Reading a Nanobody Interface, One Mutation at a Time

The chemical problem at this site was one of mixed character. The target offered a greasy, aromatic-rich surface, with a phenylalanine standing out on a loop, but it ringed that surface with arginines. A binder had to cover the nonpolar part snugly, satisfy the exposed backbone around it, and avoid bringing more positive charge to the rim.

The target was an HTH domain-containing protein from Fulvivirga, a bacterium; helix-turn-helix domains are best known for binding DNA. The binder was a nanobody. Both the structures and the direction of every binding change were computed, and no measurement has confirmed them.

Target sequence: MTNDEKRNLYLRLDRMIRMKYKGGASALANRLGVSRSTFFRCIEEMKSMGAPIYYNELSQRYCYEEEGSFAFGFIRDITLERRD

Starting binder sequence: QVQLVESGGGLVQAGGSLRLSCAASGITLSDYNVGWYRQAPGKERELVAGINSKVPLTYYADSVKGRFTISRDNAKNTVYLQMNSLKPEDTAVYYCAAISTGPPYELYWGQGTQVTVSS

Computed backbone of the complex, before any changes:
Amino acid sequence: MTNDEKRNLYLRLDRMIRMKYKGGASALANRLGVSRSTFFRCIEEMKSMGAPIYYNELSQRYCYEEEGSFAFGFIRDITLERRD
Amino acid sequence: QVQLVESGGGLVQAGGSLRLSCAASGITLSDYNVGWYRQAPGKERELVAGINSKVPLTYYADSVKGRFTISRDNAKNTVYLQMNSLKPEDTAVYYCAAISTGPPYELYWGQGTQVTVSS
Repeated sequence: MTNDEKRNLYLRLDRMIRMKYKGGASALANRLGVSRSTFFRCIEEMKSMGAPIYYNELSQRYCYEEEGSFAFGFIRDITLERRD
Repeated sequence: QVQLVESGGGLVQAGGSLRLSCAASGITLSDYNVGWYRQAPGKERELVAGINSKVPLTYYADSVKGRFTISRDNAKNTVYLQMNSLKPEDTAVYYCAAISTGPPYELYWGQGTQVTVSS
């Protein structure tokens, strides 16, 4: 997988989380067009870059523990909302 | 004291190029994620490009992909934005931001540098 493809994968998964897409690993991996193992690797990589990702068993979706977004790392919405 | 100083802005004709610099003091910039943001008159500040501190991950907004390149020179404690094939819609004040990778959550902004692209 190229660095560009990996970058696009992070952005797509971030959008799915923020848009509250339902589904476990197999469902989201299928929507992303990747294997289940690639999906989990993506999750772990985003977590290592600060994304507070968890799976919510009750709502059956991947969530962020804090509101924010991922582009080149995770940034919380509250941090960006502060004025200089 | 932490300070980010942008430079390299100016007036350029459409199709031209500029290289912006973000030089840091008071922090080691290689420990921070760095983003370039821009704000045109009457618009919200938007993320243009970003570079991760830990892994070779960069981000570009769709409007600048293929035209802009972010890079980092740790020896100079500086991050660059090479802007090619400039368009009038790229006209804005450009800001660099240093963003911590975790707690304690820090965000430092530069003062900004004006980029004006004439048609």

Residues were numbered sequentially along each chain, not by an antibody scheme. In the starting model, the target's Phe72 was the centerpiece. The binder's Asn33, Leu47, Leu57, Tyr59 and Ile99 all packed against it, and the side chain of Asn52 hydrogen-bonded to its backbone. Leu57 also reached the target's Arg7, Tyr10, Met49 and Phe70. At the other end, the binder's Tyr37 and Leu107 lay on Leu80, while Tyr105 covered Arg76. This starting design was the first reference.

1. Trial 1 combined three mutations: Gly35Arg in CDR1, and Val55Ile and Leu57Pro in CDR2. In the reference, Gly35 grazed the target's Phe72, Val55 grazed Met49, and Leu57 made the broad nonpolar contact just described. The predicted effect on the binder's hold on the target: much looser. The reference stayed as it was. The model could not place this variant reliably, so there were no new contacts to read. Losing leucine's nonpolar surface may have hurt, but the three changes could not be separated.

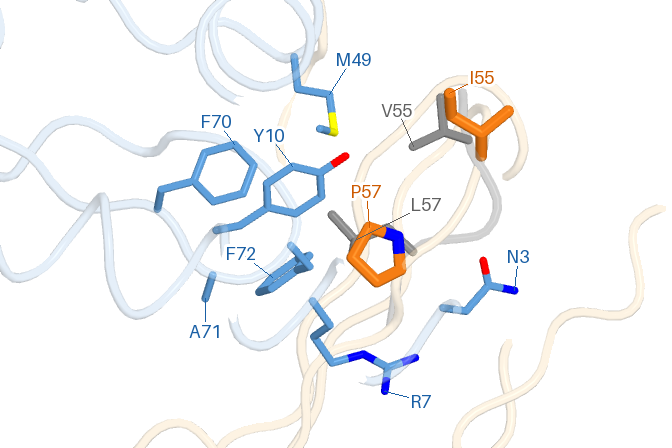
Close-up of Leu57Pro and Val55Ile laid onto the earlier design's pose, old side chains gray, new ones orange, and target residues including Arg7, Tyr10, Met49, Phe70 and Phe72 blue. Dashes in these pictures mark polar contacts in a single prediction; the text counts only contacts that most of the models share.

2. Trial 2 took three other CDR2 mutations together: Lys54Leu, Thr58Ser and Tyr59Arg. Lys54 had no lasting contact with the target, Thr58 only skimmed Arg7, and Tyr59 packed against Leu11, Ala71 and Phe72. With the reference as the baseline, the trio was predicted to lower affinity for the target, and by a wide margin. The reference was kept. Again the modelled placement was too uncertain to give contacts. An arginine in place of Tyr59 would put positive charge near a nonpolar patch and Arg7, a plausible liability, though the trial did not isolate it.

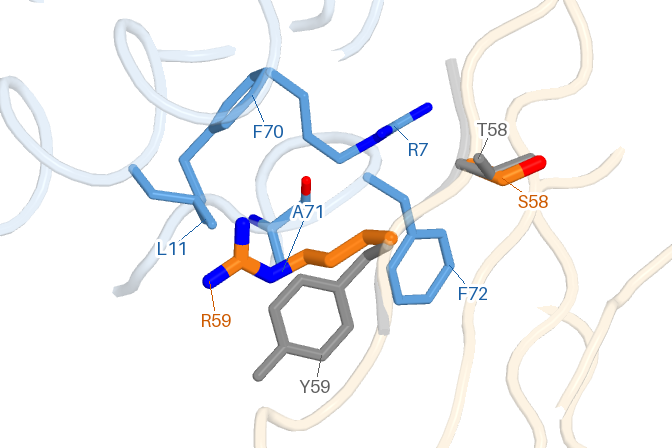
Close-up of Tyr59Arg and Thr58Ser laid onto the earlier design's pose, with the target's Arg7, Leu11, Phe70, Ala71 and Phe72.

3. Trial 3 was a single mutation, Val55Phe, in CDR2. The old valine made only slight contact with the target's Met49. For the mutant Val55Phe, target binding was predicted to be enhanced, and it became the new reference. Phe55 now packed against both Ser48 and Met49 of the target. The likely reason is size: a large aromatic side chain offers methionine far more nonpolar surface than valine does.

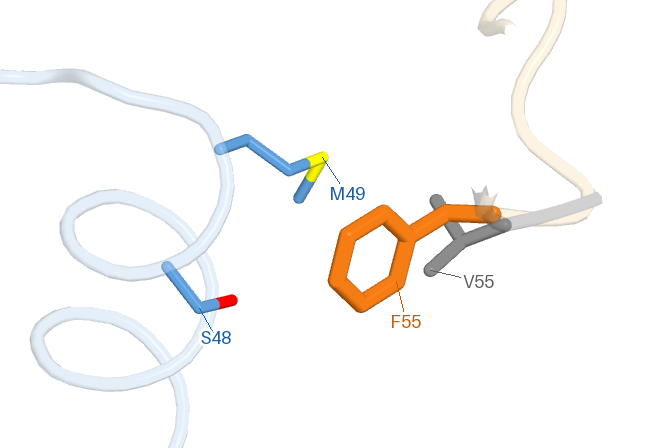
Close-up of Val55Phe with the target's Ser48 and Met49.

4. Trial 4 moved to CDR3 with Leu107Tyr, made on the reference carrying Phe55. Leu107 packed against Thr79 and Leu80 of the target. A note for the margin: with Leu107Tyr in place, the binder was predicted to bind the target much worse. The reference did not change. Tyr107 kept Thr79 but lost Leu80, and the binder's Ile99 gave up its packing on Ile75. There were compensations, since the binder's Asn52 gained Met49 and its Arg45 no longer sat near the like-charged Arg83. The lost nonpolar contacts probably outweighed them.

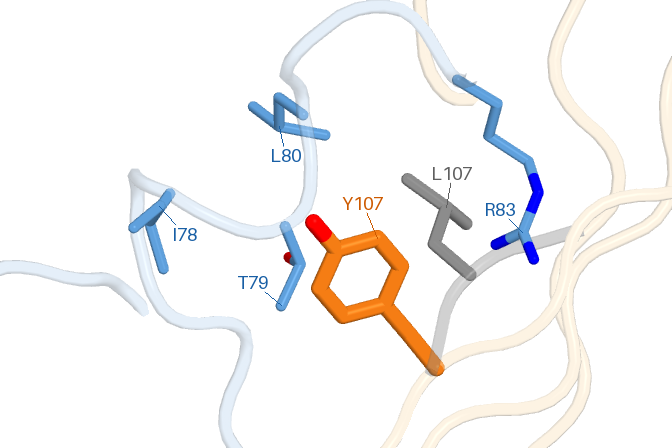
Close-up of Leu107Tyr with the target's Ile78, Thr79, Leu80 and Arg83.

5. Trial 5 tried Leu107Tyr again, this time accompanied by two more CDR3 mutations, Thr101Asn and Pro103Lys. Neither Thr101 nor Pro103 had a steady contact in the reference; Leu107 still packed against Thr79 and Leu80. Change: all three together. Predicted effect on the binder's hold on the target: tighter. This triple mutant became the new reference. Asn101 now packed against the target's Met49, Tyr107 kept Thr79, and Lys103 still touched nothing steadily. The binder's Trp109 lost its packing on Arg83. Since Tyr107 had failed alone, its companions evidently mattered, perhaps through the new Met49 contact, but this trial could not divide the credit.

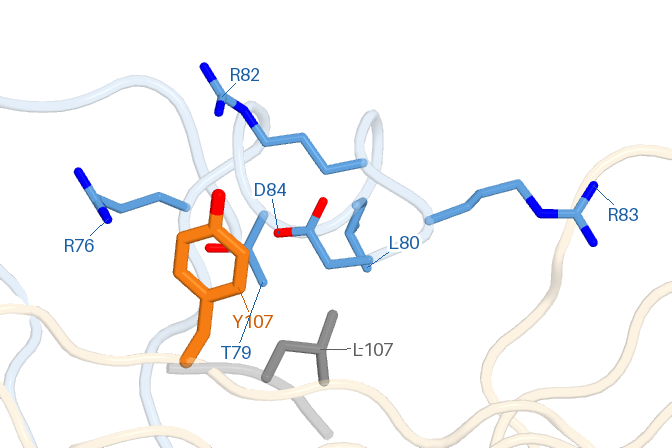
Close-up of Leu107Tyr, as made in this trial, with the target's Arg76, Thr79, Leu80, Arg82, Arg83 and Asp84.

6. Trial 6 turned to CDR1 with Val34Leu. Val34 made only marginal contact with the target's Phe72. With the reference as the baseline, this mutation was predicted to lower affinity for the target. The reference held. Leu34 touched Phe72 just as lightly as valine had, and no other contact was recorded as changing. The contacts therefore did not explain the result.

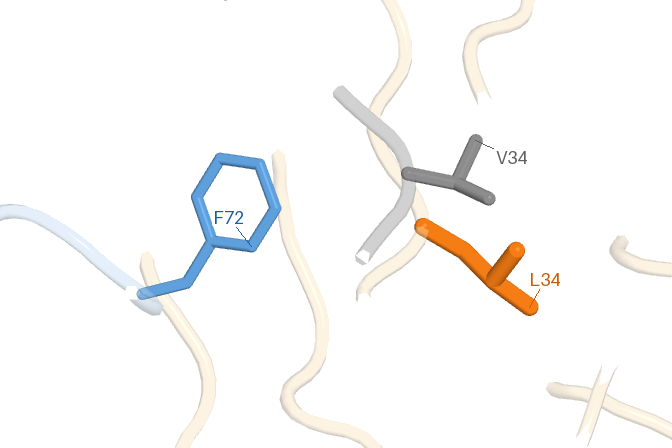
Close-up of Val34Leu with the target's Phe72.

7. Trial 7 went one residue along, to Gly35Ala. The glycine, with no side chain, just reached Phe72 of the target. For the mutant Gly35Ala, target binding was predicted to be diminished, so the reference was retained. Curiously, Ala35 did pack against Phe72, a contact gained. But the binder's Tyr59 lost its packing on Leu11. The added methyl may have cost room in a tight spot, a reminder that a new contact is not always a profit.

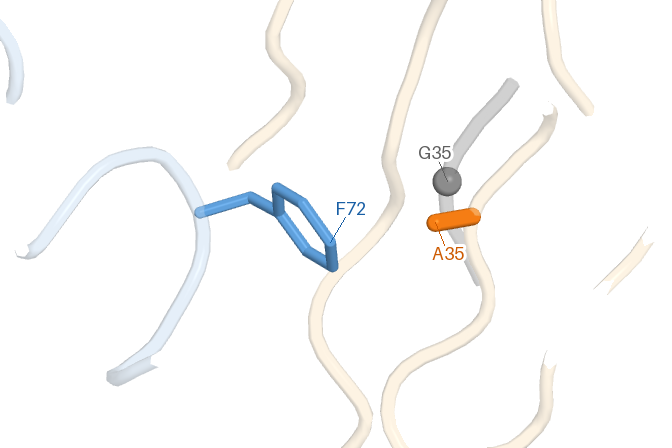
Close-up of Gly35Ala with the target's Phe72.

8. Trial 8 returned to position 34 with Val34Arg, replacing the valine that lay lightly against Phe72. With Val34Arg in place, the binder was predicted to bind the target worse. The reference remained. Arg34 itself had no more than valine's slight contact with Phe72. Elsewhere there were apparent gains: the binder's Lys103 formed a salt bridge with Glu65, and its Tyr105 hydrogen-bonded to the backbone of the target's Gly50 and packed on Phe74. Those gains did not rescue the ranking. A charge held beside an aromatic ring may have been part of the cost, though Leu34 had also lost without any charge.

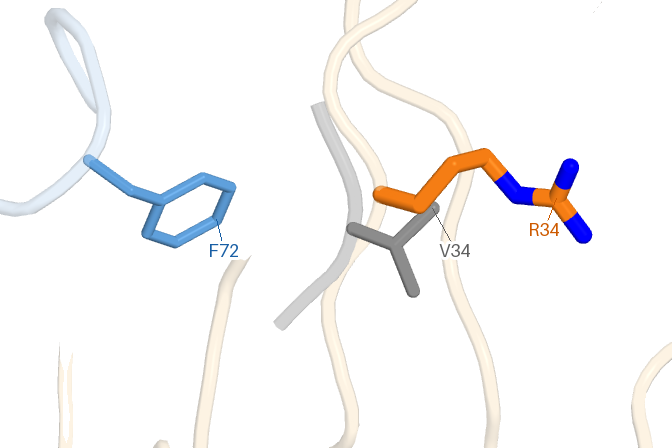
Close-up of Val34Arg with the target's Phe72.

9. Trial 9 put the opposite charge at the same place: Val34Glu. The valine being replaced had the same faint contact with Phe72. Change: Val34Glu. Predicted effect on the binder's hold on the target: much looser. The reference was unchanged. Glu34 also made only a glancing contact with Phe72, and nothing else shifted in the contacts. Burying a negative charge near a nonpolar ring is a reasonable suspect, but the contacts alone did not account for so large a loss.

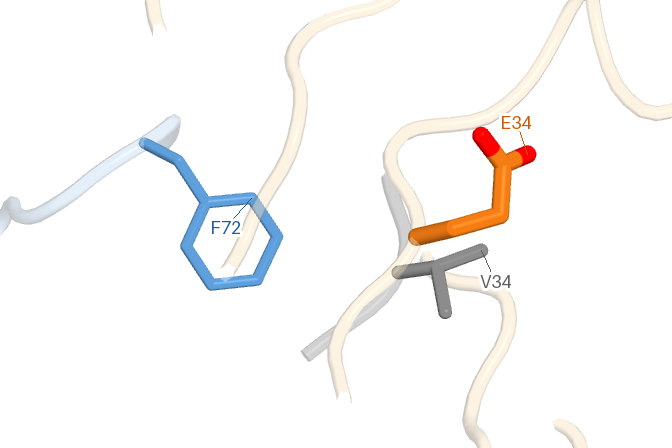
Close-up of Val34Glu with the target's Phe72.

10. Trial 10 was Thr58Gln in CDR2. Thr58 came only just within reach of the target's Arg7. Relative to the reference, the mutation was predicted to lower affinity for the target. The reference carried on. Gln58, though longer and still uncharged, came no closer to Arg7 in any useful way, and no other contact changed. The model offered no visible reason for the loss.

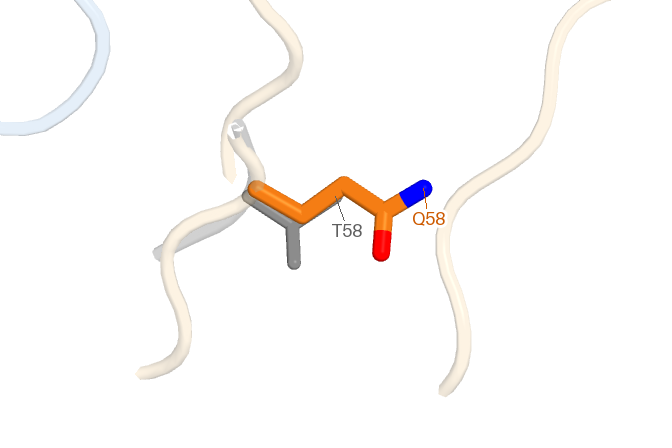
Close-up of Thr58Gln, with no target residue near enough to be drawn.

11. Trial 11 was Tyr59Asn, also in CDR2. Tyr59 packed against Leu11, Ala71 and Phe72 of the target. For the mutant Tyr59Asn, target binding was predicted to be enhanced, and it became the new reference. Asn59 gave up Leu11 and Phe72, but it kept packing on Ala71 and its side chain hydrogen-bonded to that residue's backbone. The binder's Tyr95 also began to pack against and hydrogen-bond to Arg82. A small polar group that satisfied exposed backbone probably repaid the aromatic surface given up.

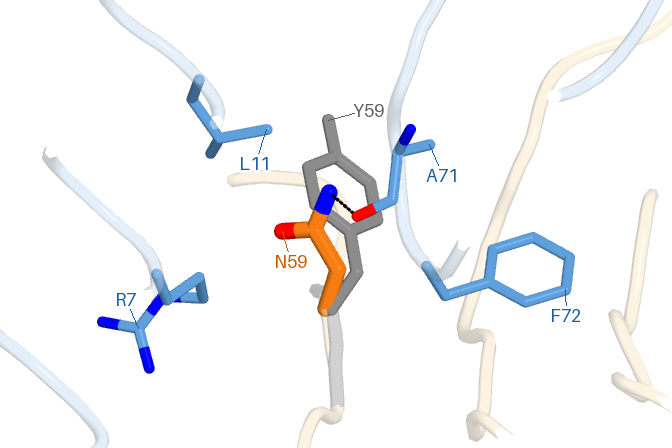
Close-up of Tyr59Asn with the target's Arg7, Leu11, Ala71 and Phe72.

12. Trial 12 stayed at that position with Asn59Ser. Asn59 was now the residue packed on Ala71 and hydrogen-bonded to its backbone. With Asn59Ser in place, the binder was predicted to bind the target much worse. The reference kept its asparagine. Ser59 still packed on Ala71, but the hydrogen bond was gone. So was the one between the binder's Tyr95 and Arg82, and the binder's Lys65 now sat near the like-charged Arg7. Serine is polar too, but shorter, and was probably too small to replace asparagine's contact.

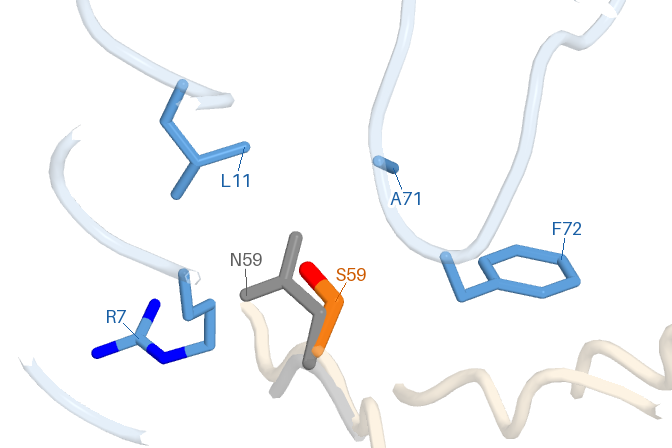
Close-up of Asn59Ser with the target's Arg7, Leu11, Ala71 and Phe72.

13. Trial 13 combined Gly50Ser in CDR2 with Gly102Glu and Tyr105Thr in CDR3. The binder's Gly50 lightly met Phe72, its Gly102 lightly met the target's own Gly50, and its Tyr105 packed on Glu66 and Arg76. Change: all three together. Predicted effect on the binder's hold on the target: much looser. The reference stood. No trustworthy placement emerged, so the new contacts are unknown. Threonine cannot offer the aromatic surface that Tyr105 laid on Arg76, which may have contributed, but the blame cannot be assigned among three mutations.

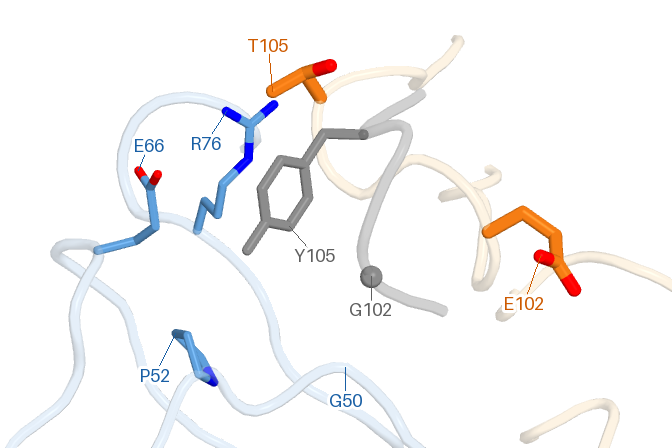
Close-up of Tyr105Thr and Gly102Glu laid onto the earlier design's pose, with the target's Gly50, Pro52, Glu66 and Arg76.

14. Trial 14 came back to CDR1 with Gly35Ser, at the glycine that lightly touched Phe72. Against the reference, this single mutation was predicted to lower affinity for the target by a large amount. The reference was not replaced. The model gave no dependable position for the variant, so its contacts could not be compared. As with Ala35, added bulk where glycine had none is the simplest explanation, still only an inference.

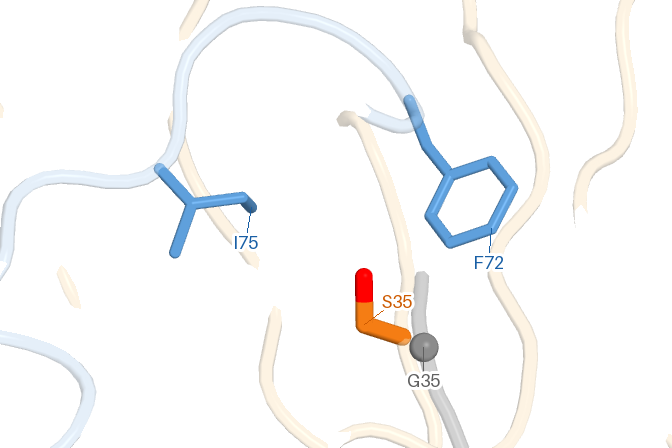
Close-up of Gly35Ser with the target's Phe72 and Ile75.

15. Trial 15 was Asn101Thr in CDR3, which restored the starting residue at that one position while leaving Lys103 and Tyr107 in place. Asn101 packed against the target's Met49. For the mutant Asn101Thr, target binding was predicted to be strongly diminished. Asn101 therefore stayed in the reference. Thr101 made only weak contact with Met49 and Gly50. That poorer contact may be part of the cause, though it seems a modest change for so large a drop. The trial did show that, in this setting, the gain from the earlier triple mutant depended on position 101.

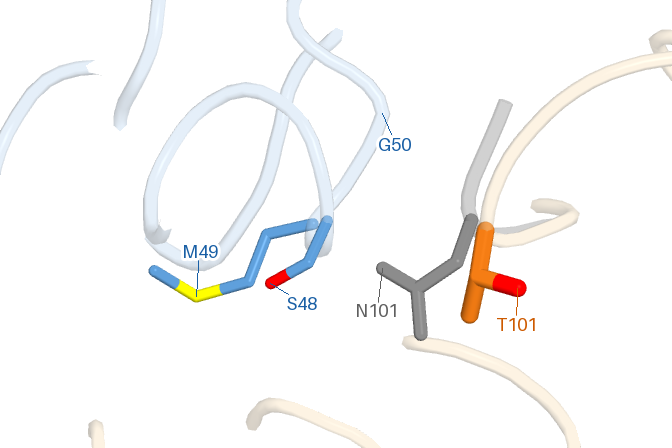
Close-up of Asn101Thr with the target's Ser48, Met49 and Gly50.

16. Trial 16 tested Asn101Leu, again replacing the asparagine packed on Met49. With Asn101Leu in place, the binder was predicted to bind the target about the same. The reference was left as it was, with asparagine. Leu101 lost the Met49 packing but made a backbone-to-backbone hydrogen bond with the target's Gly50. The binder's Tyr105 gained hydrogen bonds to Thr79 and to the backbone of Arg76 while losing Glu66; Tyr107 gained Ile78; and Tyr95 lost its hydrogen bond to Arg82. Gains and losses plausibly cancelled.

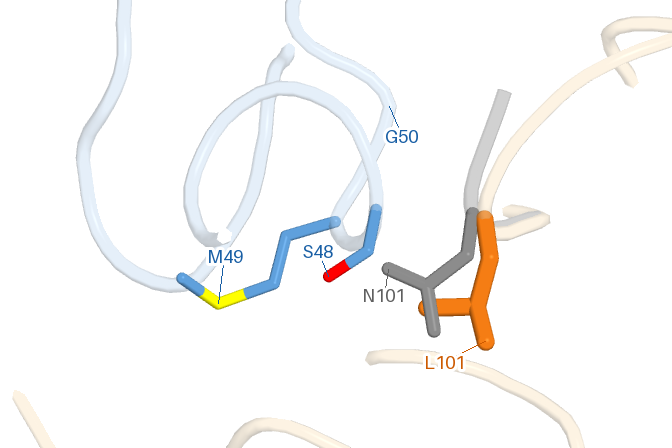
Close-up of Asn101Leu with the target's Ser48, Met49 and Gly50.

17. Trial 17 joined Asn52Ser and Phe55Pro in CDR2 with Asn101Phe in CDR3. Asn52 packed on Met49 and hydrogen-bonded through its side chain to the backbone of Phe72; Phe55 packed on Glu45 and Met49; Asn101 packed on Met49. Change: all three together. Predicted effect on the binder's hold on the target: much looser. The reference survived. The variant could not be positioned with any certainty. All three old residues met at Met49, so disrupting that shared contact is a fair guess, but no single mutation can be held responsible.

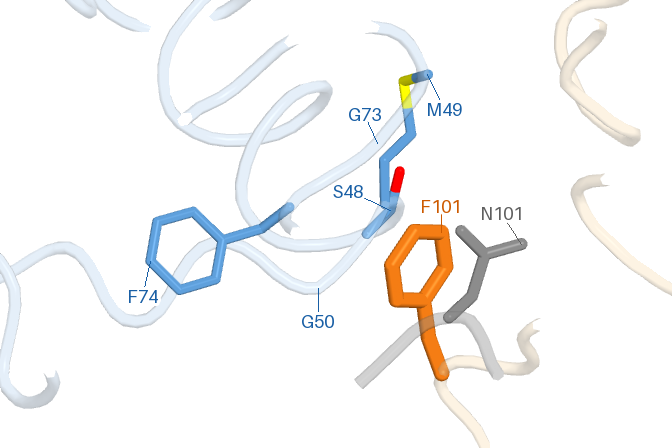
Close-up of Asn101Phe with the target's Ser48, Met49, Gly50, Gly73 and Phe74.

The overall best was therefore the reference set in trial 11. It carried Val55Phe, Tyr59Asn, Thr101Asn, Pro103Lys and Leu107Tyr, and was predicted to bind far better than the starting design.

Final binder sequence: QVQLVESGGGLVQAGGSLRLSCAASGITLSDYNVGWYRQAPGKERELVAGINSKFPLTNYADSVKGRFTISRDNAKNTVYLQMNSLKPEDTAVYYCAAISNGKPYEYYWGQGTQVTVSS

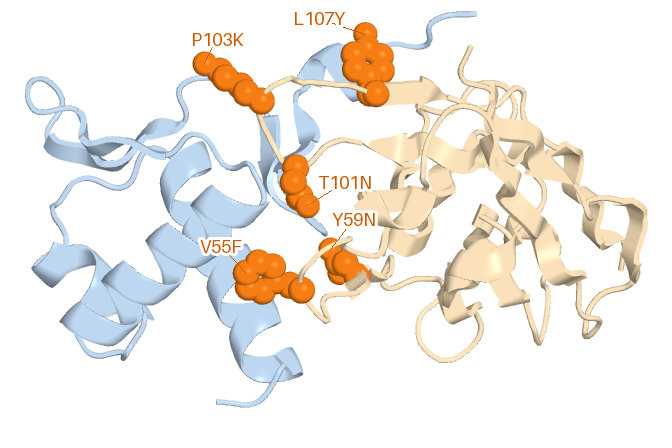
The whole final complex, target pale blue and binder pale orange, with the side chains that differ from the start shown as orange spheres.

What, then, did this target want from a binder? The predictions favored nonpolar cover for Phe72 and its neighbors, with Leu57 as the broadest contact and Asn33 and Leu47 beside it. Leu57 was changed only in company, and the other two never, so their importance is read from contacts alone. Position 55 called for a large aromatic to lie on Met49. Position 59 called for asparagine, which was favored over both tyrosine and serine, apparently because it could both reach and hydrogen-bond to the backbone of Ala71. Asn52 seemed to do a similar job at Phe72, though it was tested only in combination.

In CDR3, position 101 accepted asparagine or leucine but not threonine. Tyr107 was favored only alongside Asn101 and Lys103; alone, it was predicted to do harm. The separate value of Lys103 remains unknown. Tyr105, lying on Arg76, looked worth keeping, with the same caution about combined mutations.

As for what to avoid, the predictions favored leaving Gly35 bare and Val34 as valine, since every substitution tried alone at either position lost. Thr58 was better left alone than lengthened to glutamine. It also seems prudent not to crowd more positive charge around Arg7 and Arg82. The broadest lesson is that a contact gained was not always a gain in predicted binding: what mattered was what the rest of the interface gave up for it.